Scientist: Our target is the ATPase component of an ABC-type multidrug transport system from Paenibacillus: MDPIVRLDQVTKRYSRKTVLSSVSLDLRPGQTVLLQGANGSGKSTLIQLIGGWIPPTSGRRLIRERQPLRIGYMPDRFPRLKFTSGEYLMHMGQIQGLPKEGLRKTIRELHTLLNLPAADIPLREMSKGMLQKVNFMQAILAEPDLLLLDEPLSGLDAASVPLLIGTLLGLKQREVAIVISAHEPELLQGVADRVIHVANASLAEPFADNRQDHDREGYERQMRILCRLSVTENEIFAPAEPGILDASVHQGLTQLTIHEAHVDRLLLLILQNGGSIIEVSRRGA

The starting design is a 64-residue minibinder: DEEVEKAIKQVRQFMKENGLDKPGAVPTRTYLKIFVKIAEALENGTADTMELELKDNEIIATFK

This is the structural model for those sequences.
């Protein structure tokens, strides 16, 4: 499917600092992209470039369709306005041209979906976690084609995280393209189709998601075994041996990338066939 | 509130006059900025007159 948004060799500079250099990125309907990186690495700038809200210093932002995209945006800071959440969301829907009749029902359903007790609490009296829920609701209210989320899990309690993730999965099934920035991406691995690491420097480039070679969920659950085998691996392991994701040999040493659920079984199999274990480690340190 | 609804109608009319009333033509963050201004004007009692300007693809609201 053709990209809904494409960044082509985009550079962004602020004064004398280059925040992003020659970045290329394709976003497709139903695709969820997780942006990882330290604070200040350029994740928010990349989100703004994808959204088309700031111009690139060089390069291009390309849209598949000629009409403006409906883009939902959850900023990292959401204002503590005087309005209640229900009032605010009603006003946001109306200013965007949504009819009043269906909007009340939608707002009620969103509050139930995200377990926000009452729509009559003023935003300025909300906890950070409650405010983040309203911030998310406003981003999805108008049924976007592209959803840009800056640190969406920040401040949420543990019980609310699955509710937000479930909502994201539903949006993905409706072919919404989603970009998420996060410091602590562990809870978002299950929704992401691609993981891109953003490194801040004049030469930082987006990294391809390692998951092209592995399960989308499995990277953090991968272990590495470095061992010495007295026989060939074909004499020890079955073709397509369960749990082995990759195998290589360098100078007589065998390196296996394996799913963590199979570590003990595979270690035992190696030892039973006269092999020696040199190292077992978690991949991706 | 009647004052907020009036301000919203003004924004919608301004968008129509400038060809911005189609879905996606105005970014969500612009609406957020506008609502911050509306909320400030309501608290200050200056919500009677809102002036709208289009600058660098953003709608800027000011109150006298």
């Amino acid at each position: 499917m053709d990209p809904i948004v494409r960044l082509d060799q985009v550079t962004k500079r602020y004064s004398r600092k280059t925040v992003l250099s020659s970045v290329s990125l394709d976003l497709r309907p139903g695709q969820t992209v997780l942006l990882q990186g330290a604070n200040g690495s350029g994740k928010s700038t990349l989100i703004q470039l994808i959204g088309g809200w700031i111009p690139p210093t060089s390069g291009r932002r390309l849209i598949r369709e000629r009409q403006p995209l409906r883009i939902g945006y959850m900023p990292d800071r959401f204002p503590r306005l005087k309005f209640t959440s229900g009032e605010y969301l009603m006003h946001m829907g109306q200013i965007q041209g949504l009819p009043k009749e269906g909007l009340r029902k939608t707002i009620r359903e969103l509050h139930t979906l995200l377990n926000l007790p009452a729509a009559d609490i003023p935003l300025r009296e909300m906890s950070k976690g409650m405010l983040q829920k309203v911030n998310f609701m406003q981003a999805i209210l108008a049924e976007p084609d592209l959803l840009l989320l800056d640190e969406p899990l920040s401040g949420l309690d543990a019980a609310s995280v699955p509710l937000l993730i479930g909502t994201l999965l539903g949006l993905k099934q409706r072919e919404v393209a989603i970009v998420i920035s996060a410091h602590e991406p562990e809870l978002l691995q299950g929704v992401a189709d691609r993981v891109i690491h953003v490194a801040n420097a004049s030469l930082a480039e987006p990294f391809a998601d390692n998951r092209q070679d592995h399960d989308r969920e499995g990277y953090e659950r991968q272990m590495r075994i470095l061992c010495r085998l007295s026989v060939t691996e074909n004499e020890i392991f079955a073709p397509a041996e369960p749990g082995i994701l990759d195998a290589s040999v360098h100078q007589g040493l065998t390196q296996l990338t394996i799913h963590e659920a199979h570590v003990d079984r595979l270690l035992l199999l190696i030892l039973q066939n006269g092999g020696s274990i040199i190292e077992v480690s978690r991949r991706g340190a | 509130d009647e004052e907020v609804e009036k301000a919203i109608k003004q924004v919608r009319q301004f968008m129509k006059e400038n060809g911005l009333d189609k879905p996606g033509a105005v970014p969500t963050r612009t609406y957020l900025k506008i609502f911050v201004k509306i909320a400030e004007a309501l608290e200050n009692g200056t919500a009677d007159t809102m002036e709208l300007e289009l600058k660098d693809n953003e709608i800027i609201a000011t109150f006298k």

How does it sit?

Colleague: Every structure and verdict here is computed, not measured. The binder's first helix lies against target F83, H91, Q94 and I95. Its second runs from target W53 and Y73, past M92, to K82 and R124.

Scientist: The first step is R12T with Y31T. Binder R12 hydrogen-bonds to the backbone of target I95, and Y31 rests against target I95 and Q96.

Colleague: That is a predicted loss. T31 keeps both neighbors, adds target M92 and hydrogen-bonds to Q96, but T12 only grazes the target. The missing backbone bond may be the cost, though neither edit is isolated.

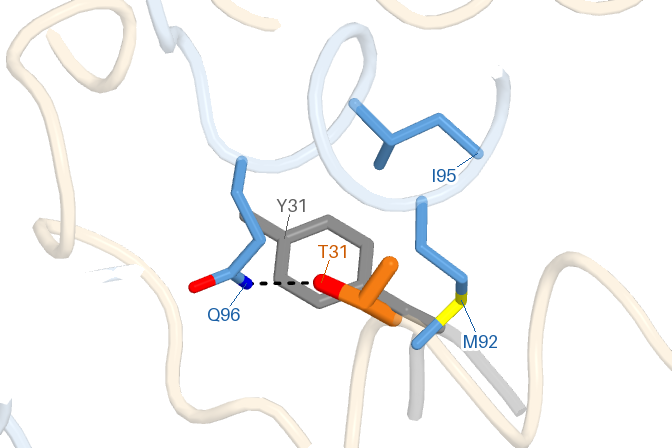
Y31T beside target M92, I95 and Q96, with the old side chain gray, the new one orange and target residues blue. These views use one predicted model apiece and draw its polar contacts as dashes; the text counts only contacts that most of the models share.

Scientist: What about V36E, where the valine touches target P79?

Colleague: It is predicted to stabilize the complex and enters the parent sequence. E36 still meets P79, so the contacts don't explain the gain.

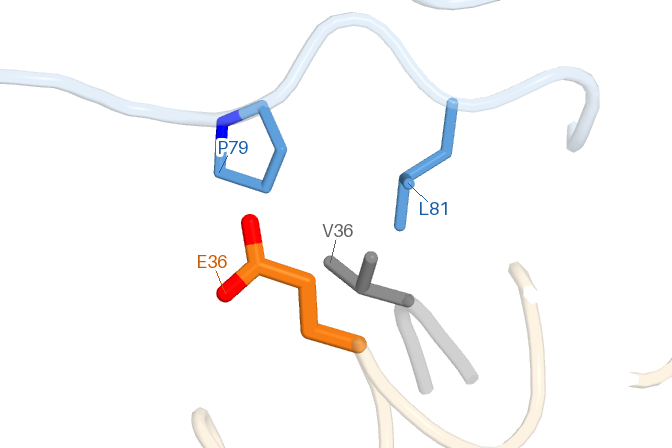
V36E near target P79 and L81.

Scientist: Next come Q10K and M15I. Binder Q10 has no lasting target contact, and M15 brushes target I95.

Colleague: The pair is superior by the score, and both are carried forward. Their contacts are unchanged, leaving the cause unclear.

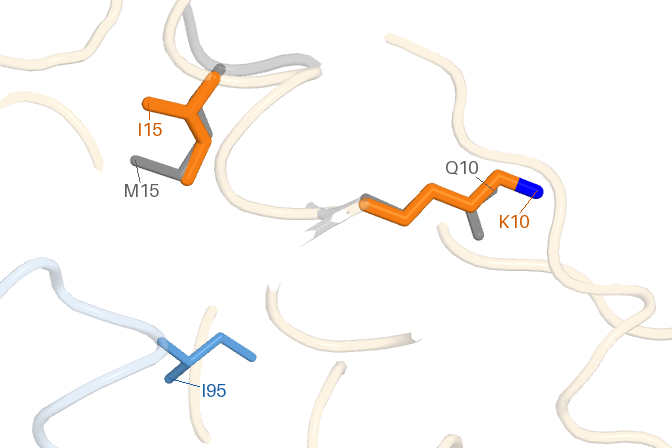
M15I and Q10K, with target I95.

Scientist: And R29E, F35R and L54I? Binder R29 lies against target W53 and Y73, and F35 sits among target L81, F83, Y88, H91 and M92. Binder L54 makes no regular contact.

Colleague: By the model, this is far less likely to bind, and no reliable pose emerges. Burying arginine's charge in a largely hydrophobic pocket is a plausible cause, though the other edits may contribute.

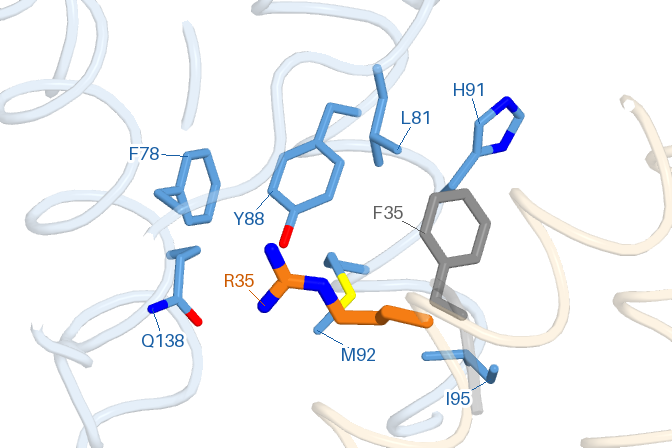
F35R overlaid on the parent's pose, among target L81, Y88, H91 and M92.

Scientist: Take R29Y, Y31F and L42A. Binder R29 touches target W53 and Y73, Y31 meets target I95 and Q96, and L42 skims target K82 and F83.

Colleague: The predicted loss is large. Both new rings keep those neighbors and F31 adds target M92, while A42 loses touch. Binder V4 and I8 also shed contacts, which suggests a less well seated first helix.

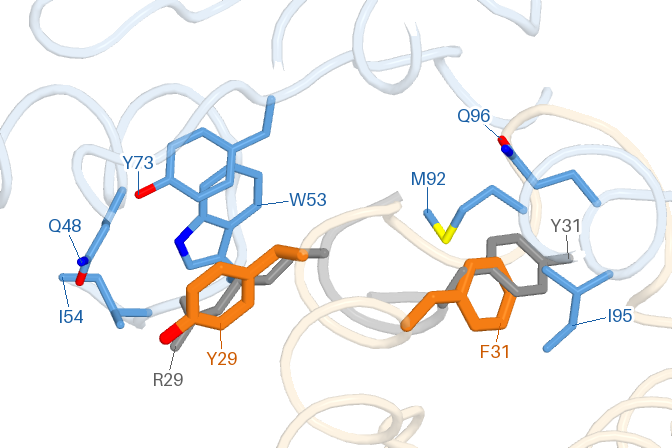
Y31F and R29Y, with target W53, Y73, M92, I95 and Q96.

Scientist: How about L32W with I38F? Binder L32 nestles against target P75, M92 and Q138, while I38 grazes target I95.

Colleague: They are predicted to destabilize the complex greatly. W32 loses Q138, F38 reaches target H91 and I95, and the pose shifts, with binder I8 losing those same two residues. The added bulk may crowd the interface.

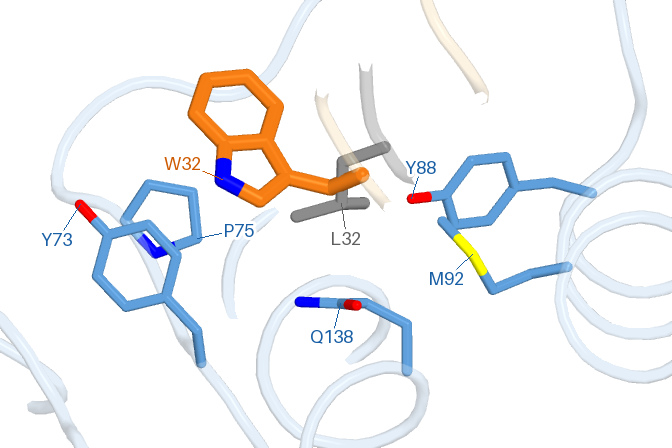
L32W among target Y73, P75, Y88, M92 and Q138.

Scientist: What do F35S and E36S do? Binder F35 occupies the pocket around target Y88 and M92, and E36 touches target P79.

Colleague: The result is far inferior by the score. Both serines make only glancing contact, and binder L32 loses target Q138. Serine probably leaves the pocket underfilled.

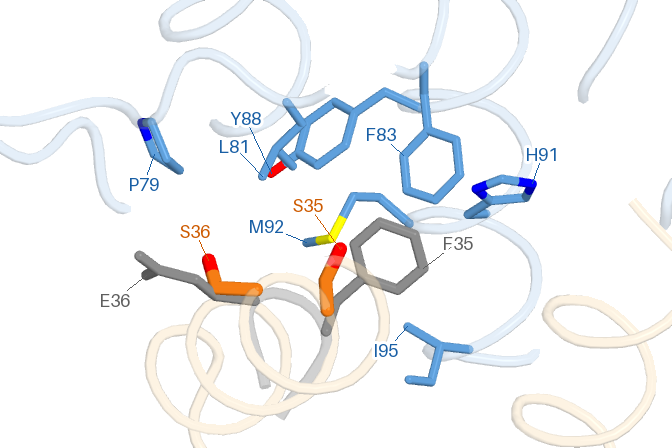
F35S and E36S near target P79, F83, Y88 and M92.

Scientist: Now G24W and L32V. Binder G24 skims target P68, L69 and R70, and L32 contacts target P75, M92 and Q138.

Colleague: Binding becomes much less likely, by the model. In a shifted pose, W24 leans on P68 and L69, while V32 meets target F78 and P79 instead. Valine may be too short for leucine's site, though the tryptophan could also drive the shift.

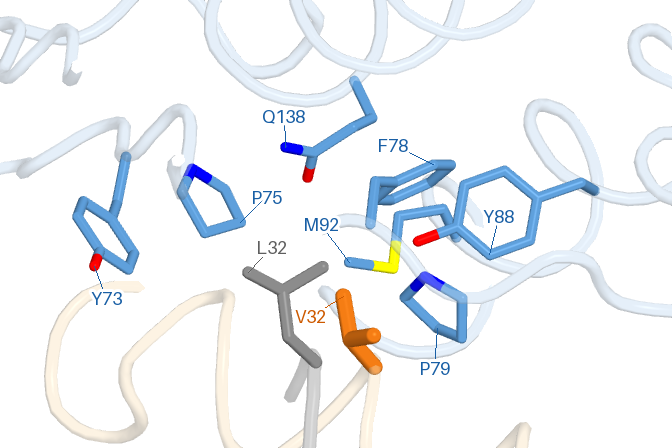
L32V with target P75, F78, P79, M92 and Q138.

Scientist: And I15F with E43I? Binder I15 brushes target I95, and E43 forms a salt bridge with target R124.

Colleague: That gives a large predicted loss. F15 still only brushes I95, and I43 has no stable partner. Removing the charge pair is the likeliest explanation.

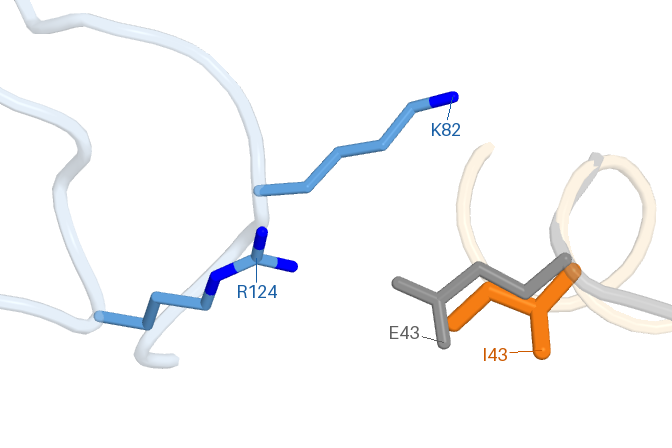
E43I beside target K82 and R124.

Scientist: Consider R12N, T28W and F35I. Binder R12 and T28 hydrogen-bond to the backbone at target I95 and I71 respectively, and F35 fills its pocket.

Colleague: By the score, this step is far inferior. N12 bonds to the backbone of target Q94 instead, W28 lies on target Y73 and P75, and I35 loses target L81 and F83 while gaining I95. Binder L32 loses target P75 and M92, perhaps displaced by the tryptophan.

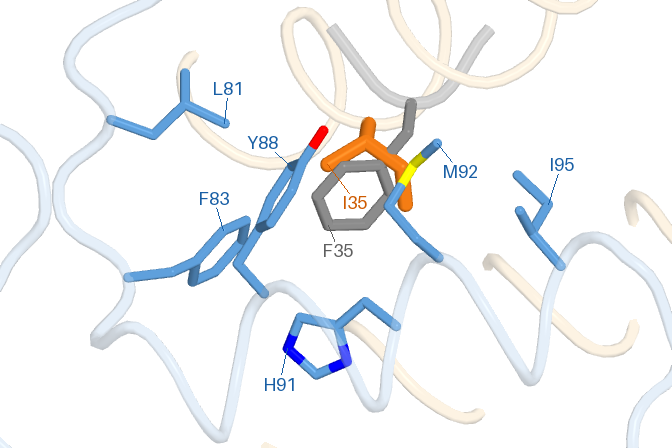
F35I among target L81, F83, Y88, H91, M92 and I95.

Scientist: What about R12E alone? Besides its backbone bond, the arginine rests against target I95 and G97.

Colleague: It is predicted to destabilize the complex sharply. E12 hardly reaches target Q94 and I95. Glutamate is shorter, oppositely charged and unable to donate a hydrogen bond to a backbone carbonyl, which probably explains the result.

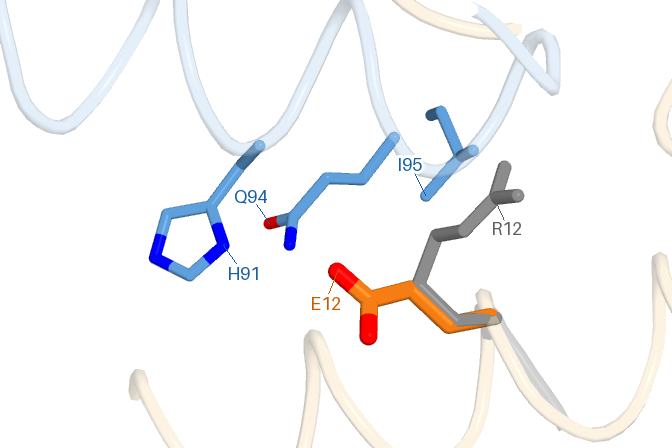
R12E near target H91, Q94 and I95, with the parent overlaid on the new pose.

Scientist: Next are I8V, T28W and L32M. Binder I8 touches target H91, Q94 and I95, T28 bonds to target I71, and L32 meets target P75, M92 and Q138.

Colleague: The model makes this much less likely to bind. V8 loses H91, W28 lies against target W53 and Y73, and M32 trades leucine's partners for target F78. Binder P27 and R29 lose W53 and Y73 respectively, so the tryptophan may again be crowding its neighbors.

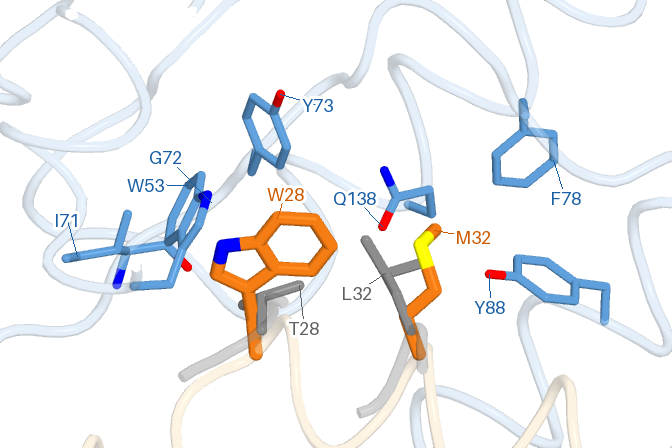
T28W and L32M with target W53, I71, Y73, F78 and Q138.

Scientist: And Y31L with E43F? Binder Y31 contacts target I95 and Q96, while E43 pairs with target R124.

Colleague: A large loss is predicted. L31 exchanges Q96 for target M92, F43 finds no partner, and the first helix sheds contacts. The broken salt bridge is again a suspect, but it isn't isolated.

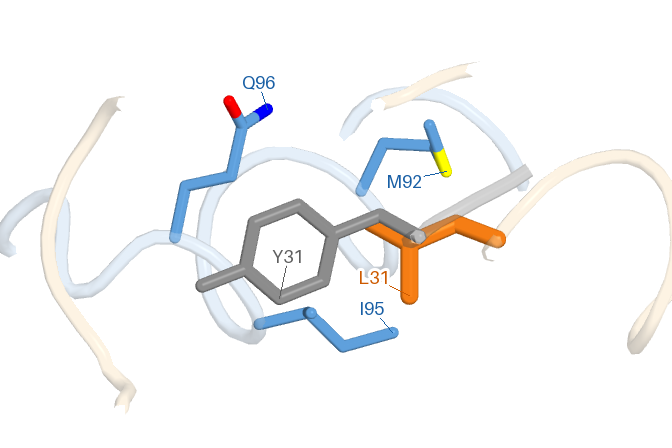
Y31L beside target M92, I95 and Q96.

Scientist: How do R12K and R29L fare? Binder R12 bonds to the backbone of target I95, and R29 lies along target W53 and Y73.

Colleague: They are far inferior to the parent sequence by the score. L29 keeps both aromatic neighbors, but K12 bonds to target H91 and Q94 instead, and binder I8 loses target Q94 and I95. Positive charge alone may not replace arginine's reach and geometry.

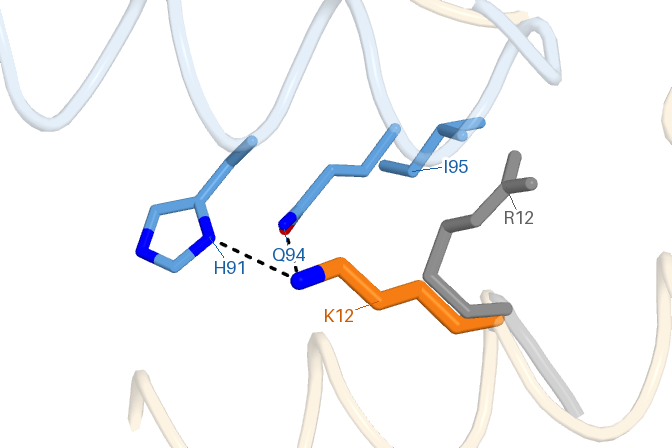
R12K with target H91, Q94 and I95, the parent superimposed on the new pose.

Scientist: What about T28A, F35L and A47L? Binder T28 bonds to target I71, F35 contacts target L81, F83, Y88, H91 and M92, and binder A47 has no regular contact.

Colleague: This is a predicted gain, and all three join the parent sequence. A28 gives up the bond and touches target W53, L35 keeps every pocket neighbor except L81, and L47 stays out of contact. Binder E5 gains a salt bridge with target K100, and R29 bonds to the backbone of target W53. Alanine may let the helix settle while leucine keeps the pocket filled, but no single edit can take the credit.

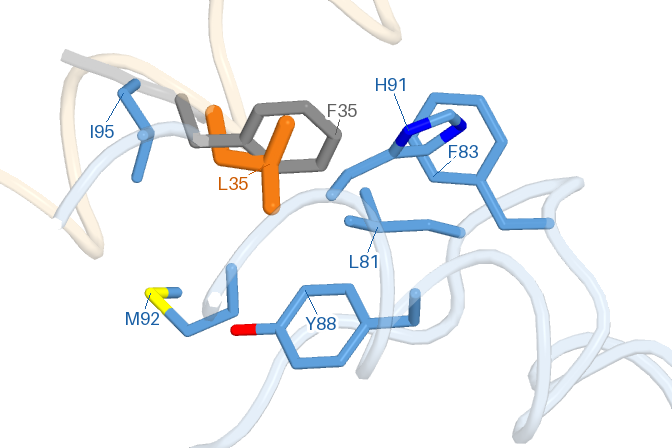
F35L among target L81, F83, Y88, H91, M92 and I95.

Scientist: Which design is best overall?

Colleague: That one, carrying Q10K, M15I, T28A, F35L, V36E and A47L. Its interface is confidently predicted, and by the model it is far more likely to bind than the start: DEEVEKAIKKVRQFIKENGLDKPGAVPARTYLKILEKIAEALENGTLDTMELELKDNEIIATFK

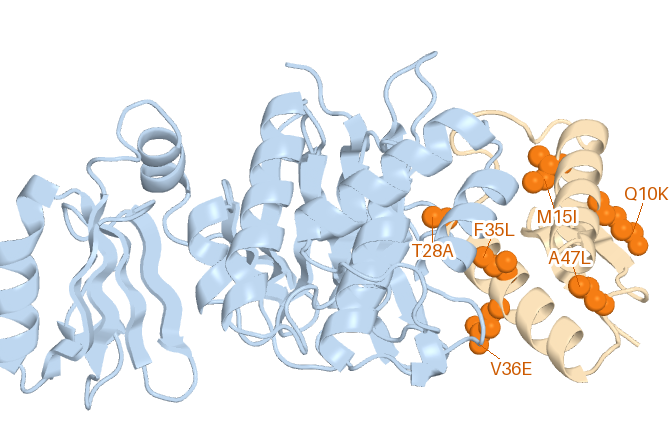
The final complex, with the target pale blue, the binder pale orange and side chains that differ from the start as orange spheres.

Scientist: So what does this target want from a binder?

Colleague: The predictions favor a hydrophobic center with polar anchors around it. Binder V4, I8 and V11 cover the patch formed by target F83, H91 and I95. Leucine or phenylalanine suits position 35, in the pocket by target Y88 and M92, and leucine suits 32, against target P75. Position 28 appears to need something small, and glutamate beats valine at 36.

Among the anchors, the clearest case is arginine at 12, bonding to the backbone of target I95. The predictions also favor keeping binder R29, Y31 and the E43 salt bridge to target R124. They argue against arginine, serine or isoleucine at 35, tryptophan at 28 or 32, and hydrophobic residues at 43, although all of those come from combined edits.